The target was a bacterial tRNA-specific adenosine deaminase: MIFSEEKINNYMDLALDEAKKAGERKEVPIGCIIVDNQTGEVISVGSNEREETQNAIKHAEIIAIEAACAKVGSWRLEHTSLFVTLEPCPMCAGAIINSRIEEVIFGASDPKAGSVGSINNLLAETRYNHQPEVLSGIKEQEAGDLLRNFFREIRRKK

The starting binder was a nanobody, numbered sequentially along its chain: QVQLVESGGGPVEAGGSLRLSCAASGRTSDIASMAWFRQAPGKEREFLSVLILRLGGTSIADSVKGRFTMSRDPAKITVYLQMNGLKPEDTAVYYCAARHDGNLDNIRSESKYDDWGQGTQVTVSS

Backbone model:
């Protein structure tokens, strides 16, 4: 891993802040940030926008990757780390591979859709042309609680 | 100052499972992360996994992803390596290691770890 545990903790807190913003907008509370590995600066943020846009691909990771590519002026994010509060789904795992992101840090596992250790592990598949380093379970309880509380609240209002 | 004791090794048939344990004692408040390595006969030590004690996060080597899982006991400084789908090439001495600083640079390098257990033998028969 490139960053110290203190920096990793702080970056995951920033991703959790983005997740909380999504929850305030009545989106599933998933947040993502992308960090420049050389400077340590946050180059993009993203949060879930699927309900607001009625667009199945508007996941936090996709939004953050698009913004990071726009900021750096390249499809290549080779010297970046992606922090996300929930284990990437198959679509987002593929986007991570395609963008050449160096490191992936995630919070809670997703047994229903997770493709970085739950259902499968696309980021460990050596036949692809890129494999990021992966650190899982960072602030897992807090990330999971945010999701559980969100779905509990939605059910109560129905 | 820190003592690490591995257990749970032994013979196992191919396709089987084992759960290794590493109990830390002594000045355990000094430990920031714990890792599993293994060494097959005639080979260099190979990194398998690391767990960050304060944050709970884990990383695992690509060669064993999907088969091996690292975890910890929430009440004490004990880490586990759950090994599923064992193959004859998993035959090795398995070592537990502890790192005292909170840095995560070069987590795969054995030179970054301050304390080591004596190891536990895992032998996978075909």
């Amino acid at each position: 891993m490139i960053f110290s545990e203190e920096k990793i903790n702080n970056y995951m807190d920033l991703a959790l802040d983005e997740a909380k913003k999504a929850g305030e907008r009545k989106e599933v509370p998933i947040g993502c940030i992308i960090v420049d590995n050389q400077t340590g600066e946050v180059i993009s943020v993203g949060s879930n926008e699927r309900e607001e846009t009625q667009n199945a691909i508007k996941h936090a990771e996709i939004i953050a990757i698009e913004a990071a590519c726009a900021k750096v002026g390249s499809w290549r994010l080779e010297h970046t780390s992606l922090f996300v509060t929930l284990e990437p789904c198959p679509m987002c795992a593929g986007a991570i591979i395609n963008s050449r992101i160096e490191e992936v840090i995630f919070g809670a596992s997703d047994p229903k859709a997770g493709s970085v250790g739950s259902i499968n592990n696309l980021l460990a598949e050596t036949r692809y042309n890129h494999q990021p380093e992966v650190l899982s379970g960072i602030k897992e309880q807090e990330a999971g609680d945010l999701l559980r509380n969100f779905f509990r609240e939605i059910r109560r209002k129905k | 100052q820190v003592q690490l004791v591995e257990s749970g090794g032994g013979p196992v048939e191919a396709g089987g499972s084992l759960r290794l344990s590493c109990a830390a004692s002594g000045r355990t408040s000094d430990i920031a992360s714990m890792a599993w390595f293994r060494q097959a006969p005639g080979k260099e030590r190979e990194f398998l996994s690391v767990l960050i004690l304060r944050l709970g996060g884990t990383s695992i080597a690509d060669s064993v992803k999907g088969r091996f899982t690292m975890s910890r006991d929430p009440a004490k400084i004990t880490v586990y390596l759950q090994m599923n789908g064992l193959k004859p090439e998993d035959t090795a001495v398995y070592y537990c290691a502890a790192r005292h600083d909170g840095n995560l640079d070069n987590i795969r390098s054995e030179s970054k770890y301050d304390d080591w257990g004596q190891g536990t033998q895992v032998t996978v028969s075909s």

Every binding outcome here came from calculations on predicted structures, and nothing was measured.

The first variant carried Ser59→Tyr in the binder's CDR2, where the serine hydrogen-bonded to the backbone of target Val134. The substitution was predicted to weaken binding greatly. No reliable pose emerged, perhaps because the rigid ring did not fit where serine had, and the starting design remained the parent.

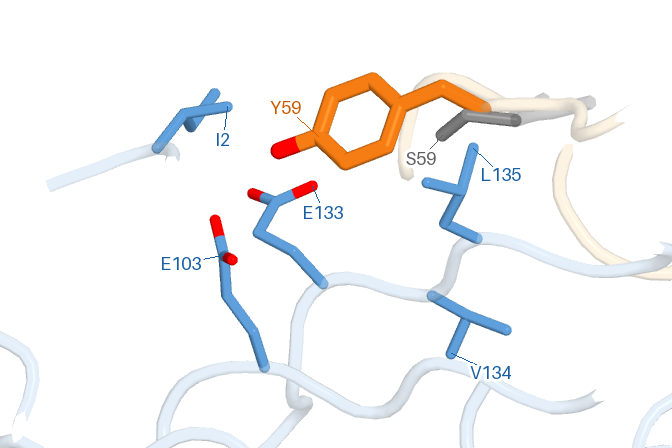
Ser59→Tyr, with the old side chain gray, the new one orange, and target residues including Glu133, Val134 and Leu135 blue. The close-ups each come from a single predicted structure, whose polar contacts are dashed; some don't hold up in repeat predictions, and the text doesn't count them.

Ser59→Met replaced the same hydrogen-bonding serine, together with Asp105→Arg in CDR3, where the aspartate grazed target Met1. The calculation favored this pair, which became the parent. Met59 lay against target Met1, Glu133 and Leu135, while Arg105 only brushed the target and binder Gly102 lost a backbone hydrogen bond. Flexible, nonpolar packing by methionine plausibly helped, although neither substitution was tested alone.

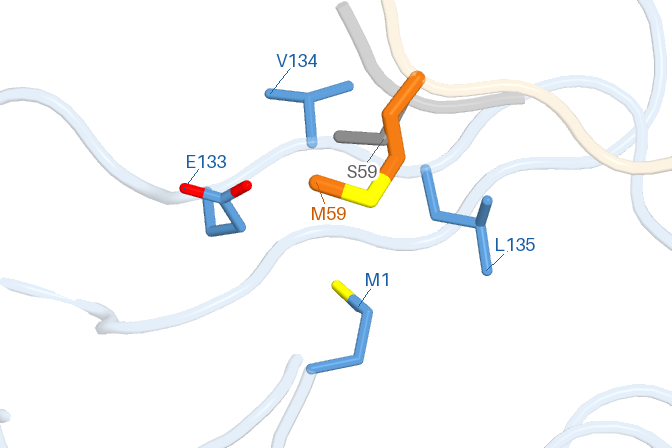
Ser59→Met beside target Met1, Glu133, Val134 and Leu135.

Thr58→Val altered a CDR2 residue that held target Ser136 through both backbone and side-chain hydrogen bonds. Predicted binding was essentially unchanged, and the parent stayed. Valine still bonded to Ser136 through its backbone, suggesting that the threonine hydroxyl was dispensable.

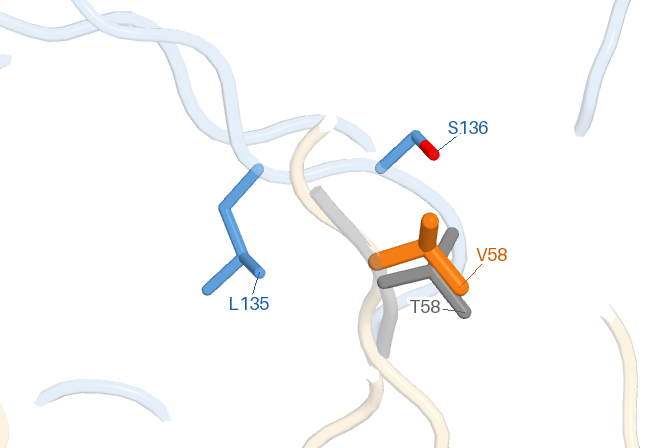
Thr58→Val beside target Leu135 and Ser136.

The next variant combined Ser33→Ala, Leu55→Ile and Arg105→His. Ser33 in CDR1 had no lasting contact and Arg105 only a faint one, whereas Leu55 in CDR2 rested on target Glu5, Ile8, Asn9 and Ile138. The modelled interaction got weaker. Ile55 kept those partners and His105 hydrogen-bonded to the backbone of target Ile2, but binder Met59 lost touch with target Leu135. That loss may have mattered, though no single substitution could be blamed.

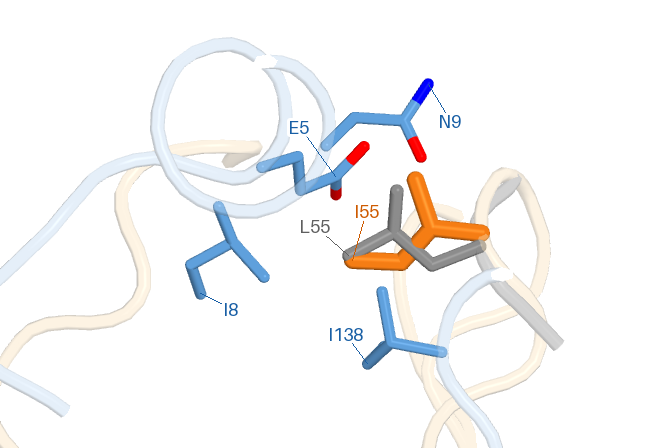
Leu55→Ile among target Glu5, Ile8, Asn9 and Ile138.

Ile107→Thr changed a CDR3 residue with no persistent hold on the target. By the model, this variant was less likely to bind. Threonine made no steady contact either, so the contacts left the result unexplained.

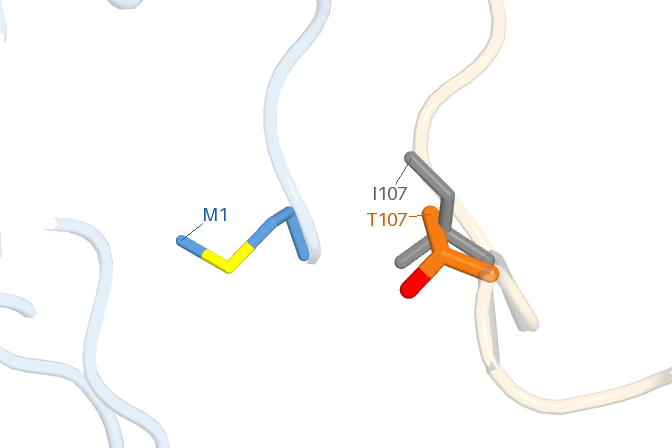
Ile107→Thr, shown with target Met1.

Gly57→Ile added a side chain in CDR2, where glycine skimmed the target from Leu135 to Ile138. It was strongly disfavored by the calculation, and the binder could not be placed with confidence. A branched side chain probably lacked room there, or the loop needed glycine's backbone freedom.

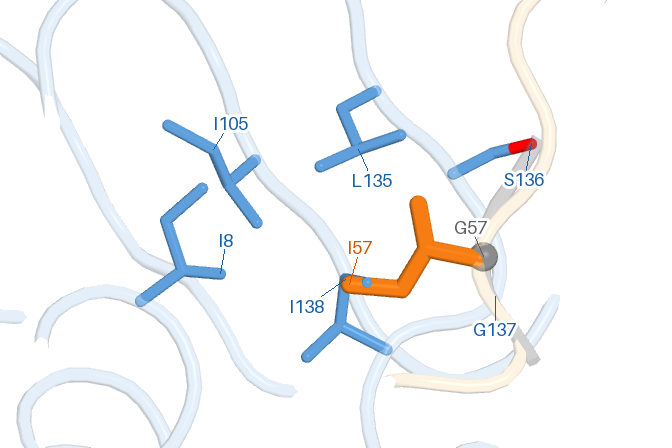
Gly57→Ile laid onto the parent's pose, near target Leu135, Ser136, Gly137 and Ile138.

Then came Thr58→Trp, Gly102→Lys and Ile107→Val. Thr58 had been bonded to target Ser136, Gly102 in CDR3 had scarcely reached target Glu5, and Ile107 had no regular partner. Together they were predicted to strengthen binding, and all were carried forward. Trp58 kept the backbone bond and lay across target Ser136, Gly137 and Glu140, Lys102 leaned on Glu5, and Val107 stayed out of steady contact. Broader packing was a likely reason, but the credit could not be divided.

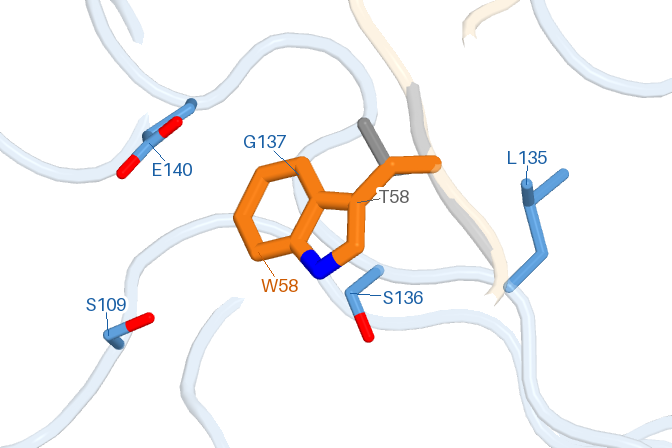
Thr58→Trp beside target Ser136, Gly137 and Glu140.

On this parent, Leu55→Asn, Lys102→Arg and Leu104→Lys were made together. Leu55 had sat between target Ile138 and the helix bearing Glu5, Lys102 had touched that glutamate, and Leu104 in CDR3 had contacted target Met1 and Glu5, with a backbone bond to Met1. The modelled interaction became much weaker, with no dependable pose. Exchanging both leucines for polar residues may have removed important hydrophobic packing.

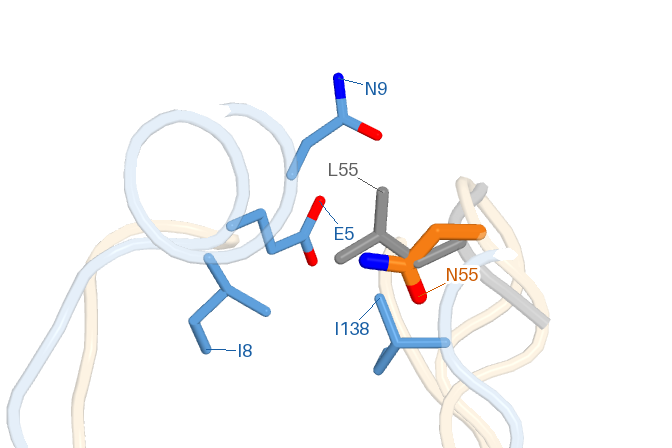
Leu55→Asn laid onto the parent's pose, with target Glu5, Ile8, Asn9 and Ile138.

Met59→His replaced the side chain lying against target Met1, Glu133 and Leu135. This was predicted to diminish binding sharply, and no trustworthy arrangement was found. As with tyrosine, a rigid ring with a polar group seemed poorly suited to a spot that accepted a pliable methionine.

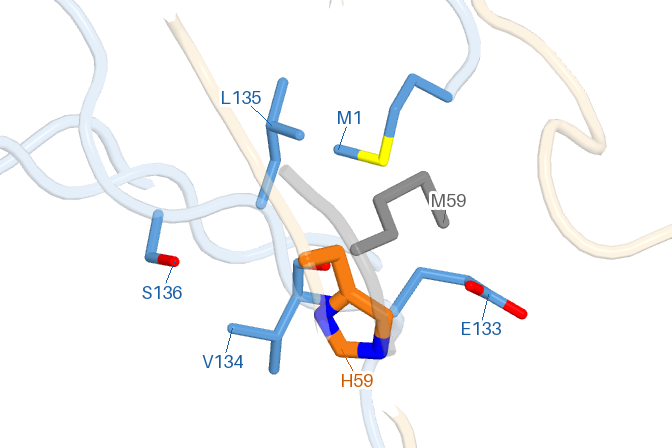
Met59→His near target Met1, Glu133 and Leu135.

Gly57→Ile was next paired with Trp58→Tyr. The glycine had lightly touched target Leu135 through Ile138, and the tryptophan had covered target Ser136, Gly137 and Glu140. The calculation heavily disfavored the pair and gave no convincing pose. Since isoleucine alone had been damaging earlier, this said little about tyrosine at position 58.

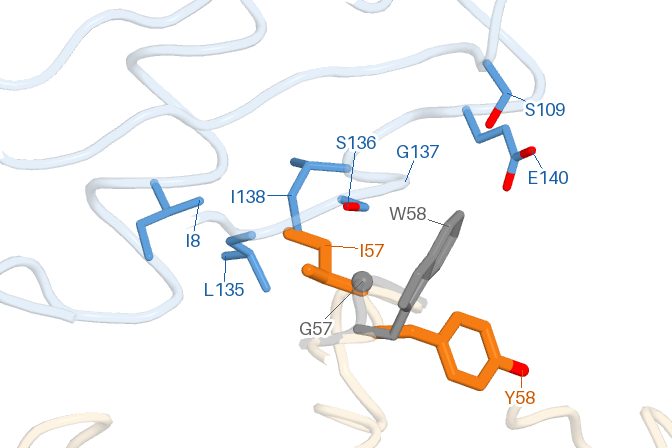
Gly57→Ile and Trp58→Tyr laid onto the parent's pose, near target Leu135 through Ile138 and Glu140.

Lys102→Phe exchanged the residue leaning on target Glu5 for an aromatic one. It was predicted to boost binding, and this variant became the parent. Phe102 settled against target Ile8 and Leu135, while binder Asn103 and Leu104 gained contact with target Phe3, Leu104 also through a backbone hydrogen bond. Binder Met59 let go of target Met1, and framework contacts with target Asn121 and Ala124 disappeared. Covering a hydrophobic patch between the target's helix and strand, and reseating CDR3, apparently outweighed those losses.

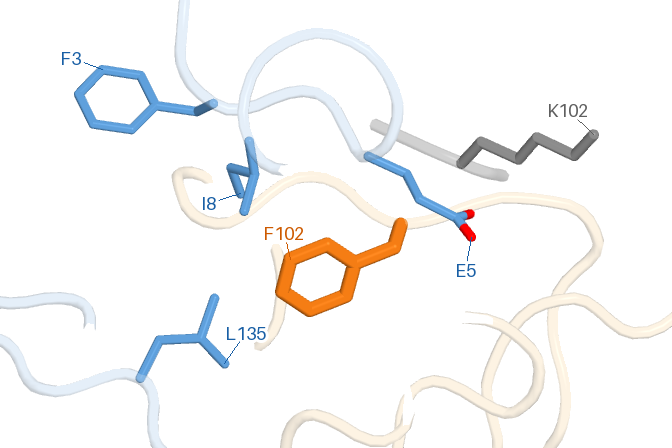
Lys102→Phe among target Phe3, Glu5, Ile8 and Leu135.

Leu55→Gln changed only the leucine, which now rested on target Glu5, Asn9 and Ile138. The model rated the variant far less likely to bind and could not position it reliably. An amide was probably a poor replacement for nonpolar surface beside Ile138.

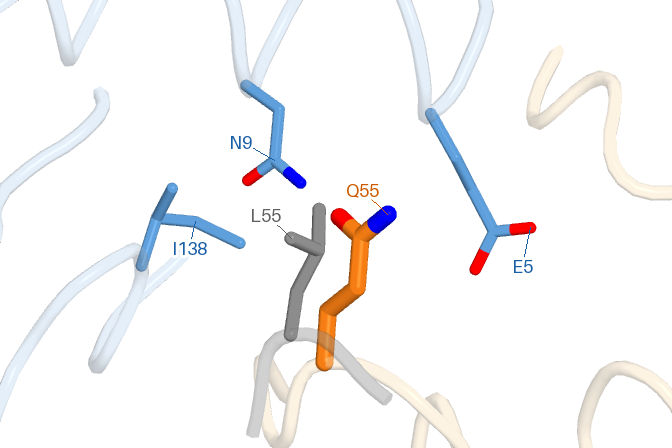
Leu55→Gln beside target Glu5, Asn9 and Ile138.

Leu104→Phe and Arg105→Ala altered neighbors that both lay against target Phe3, the leucine also bonding to its backbone. Predicted binding weakened greatly. Phe104 reached target Met1, Ile8 and Leu135, but binder Phe102 lost its hold on the latter two, Asn103 left Phe3, and Ala105 made only glancing contact. The new ring may have competed with Phe102 for the same patch, though removing the arginine could also have contributed.

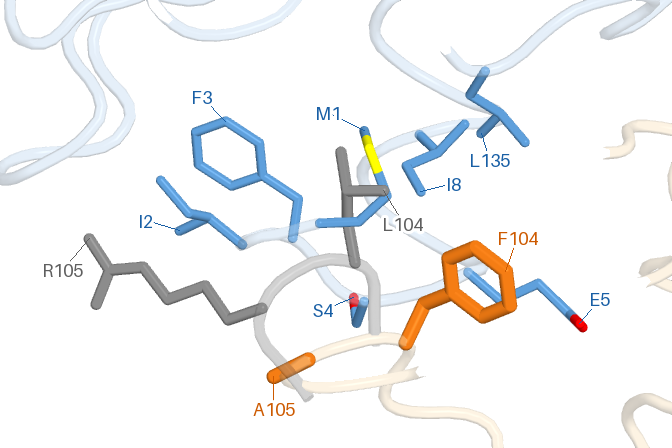
Leu104→Phe and Arg105→Ala, with the parent laid onto the new pose, near target Met1, Phe3, Ile8 and Leu135.

Another variant joined Leu55→Lys, Asn103→Ile and Leu104→Tyr. Leu55 had touched target Glu5, Asn9 and Ile138, and the other two had engaged target Phe3. The combination was strongly disfavored by the calculation, leaving its pose uncertain. A charge at position 55 may have been costly, much as glutamine was, but the CDR3 substitutions clouded that reading.

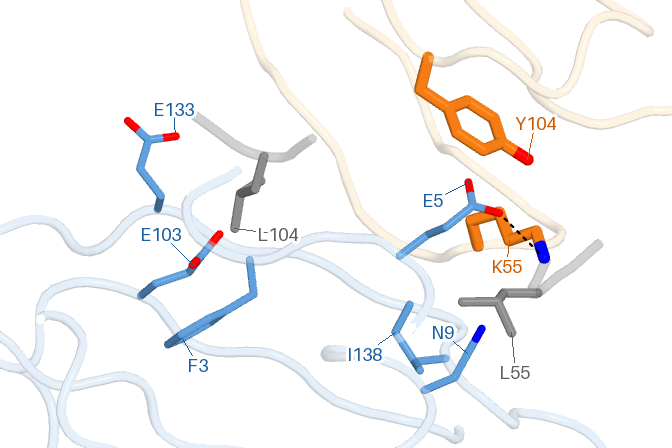
Leu55→Lys and Leu104→Tyr, with target Phe3, Glu5, Asn9 and Ile138.

Asn103→Met replaced the CDR3 asparagine resting on target Phe3. The modelled interaction got far weaker. Methionine met target Ile2 instead, and binder Arg105 lost its contact with Phe3, although framework Asp62 regained target Ala124. The longer side chain seemed to disturb how the loop sat around Phe3.

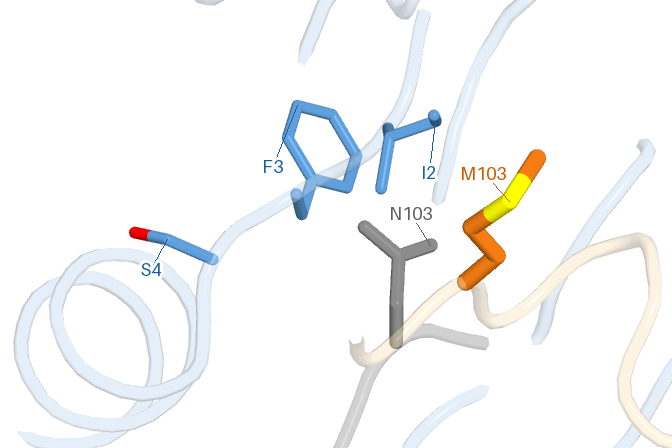
Asn103→Met beside target Ile2, Phe3 and Ser4.

The best design was therefore the parent that emerged from Lys102→Phe: QVQLVESGGGPVEAGGSLRLSCAASGRTSDIASMAWFRQAPGKEREFLSVLILRLGGWMIADSVKGRFTMSRDPAKITVYLQMNGLKPEDTAVYYCAARHDFNLRNVRSESKYDDWGQGTQVTVSS

It carried Thr58→Trp, Ser59→Met, Gly102→Phe, Asp105→Arg and Ile107→Val relative to the start, and was predicted to bind far more strongly, with a confidently modelled interface.

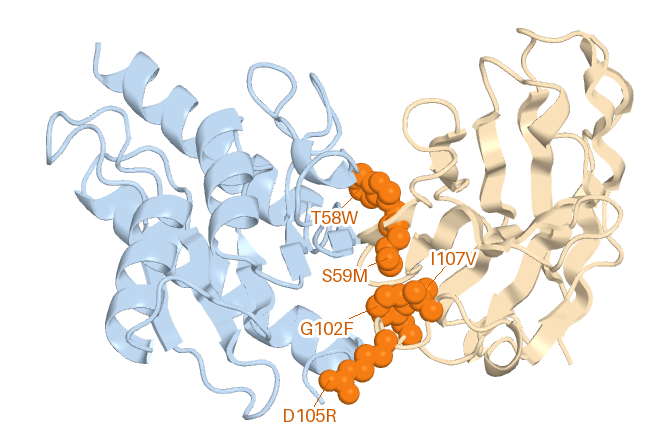
The final complex, with the target pale blue, the binder pale orange and the side chains that differ from the start as orange spheres.

Against this target, the predictions favored nonpolar packing anchored by backbone hydrogen bonds. In CDR2, that meant leucine at 55 against target Glu5, Asn9 and Ile138, glycine at 57, and a flexible methionine at 59 over target Glu133 and Leu135. Position 58 bonded to target Ser136 through its backbone and accepted threonine, valine or tryptophan. In CDR3, they favored phenylalanine at 102 on target Ile8 and Leu135, with Asn103, Leu104 and Arg105 gathered around target Phe3. Binder Ile52 added packing, and Arg54 and Arg108 formed salt bridges to target Glu5 and Glu133 respectively, although these were never varied. The calculations argued against polar residues at 55, bulk at 57, tyrosine or histidine at 59, methionine at 103, threonine at 107 and, less certainly, an aromatic ring at 104.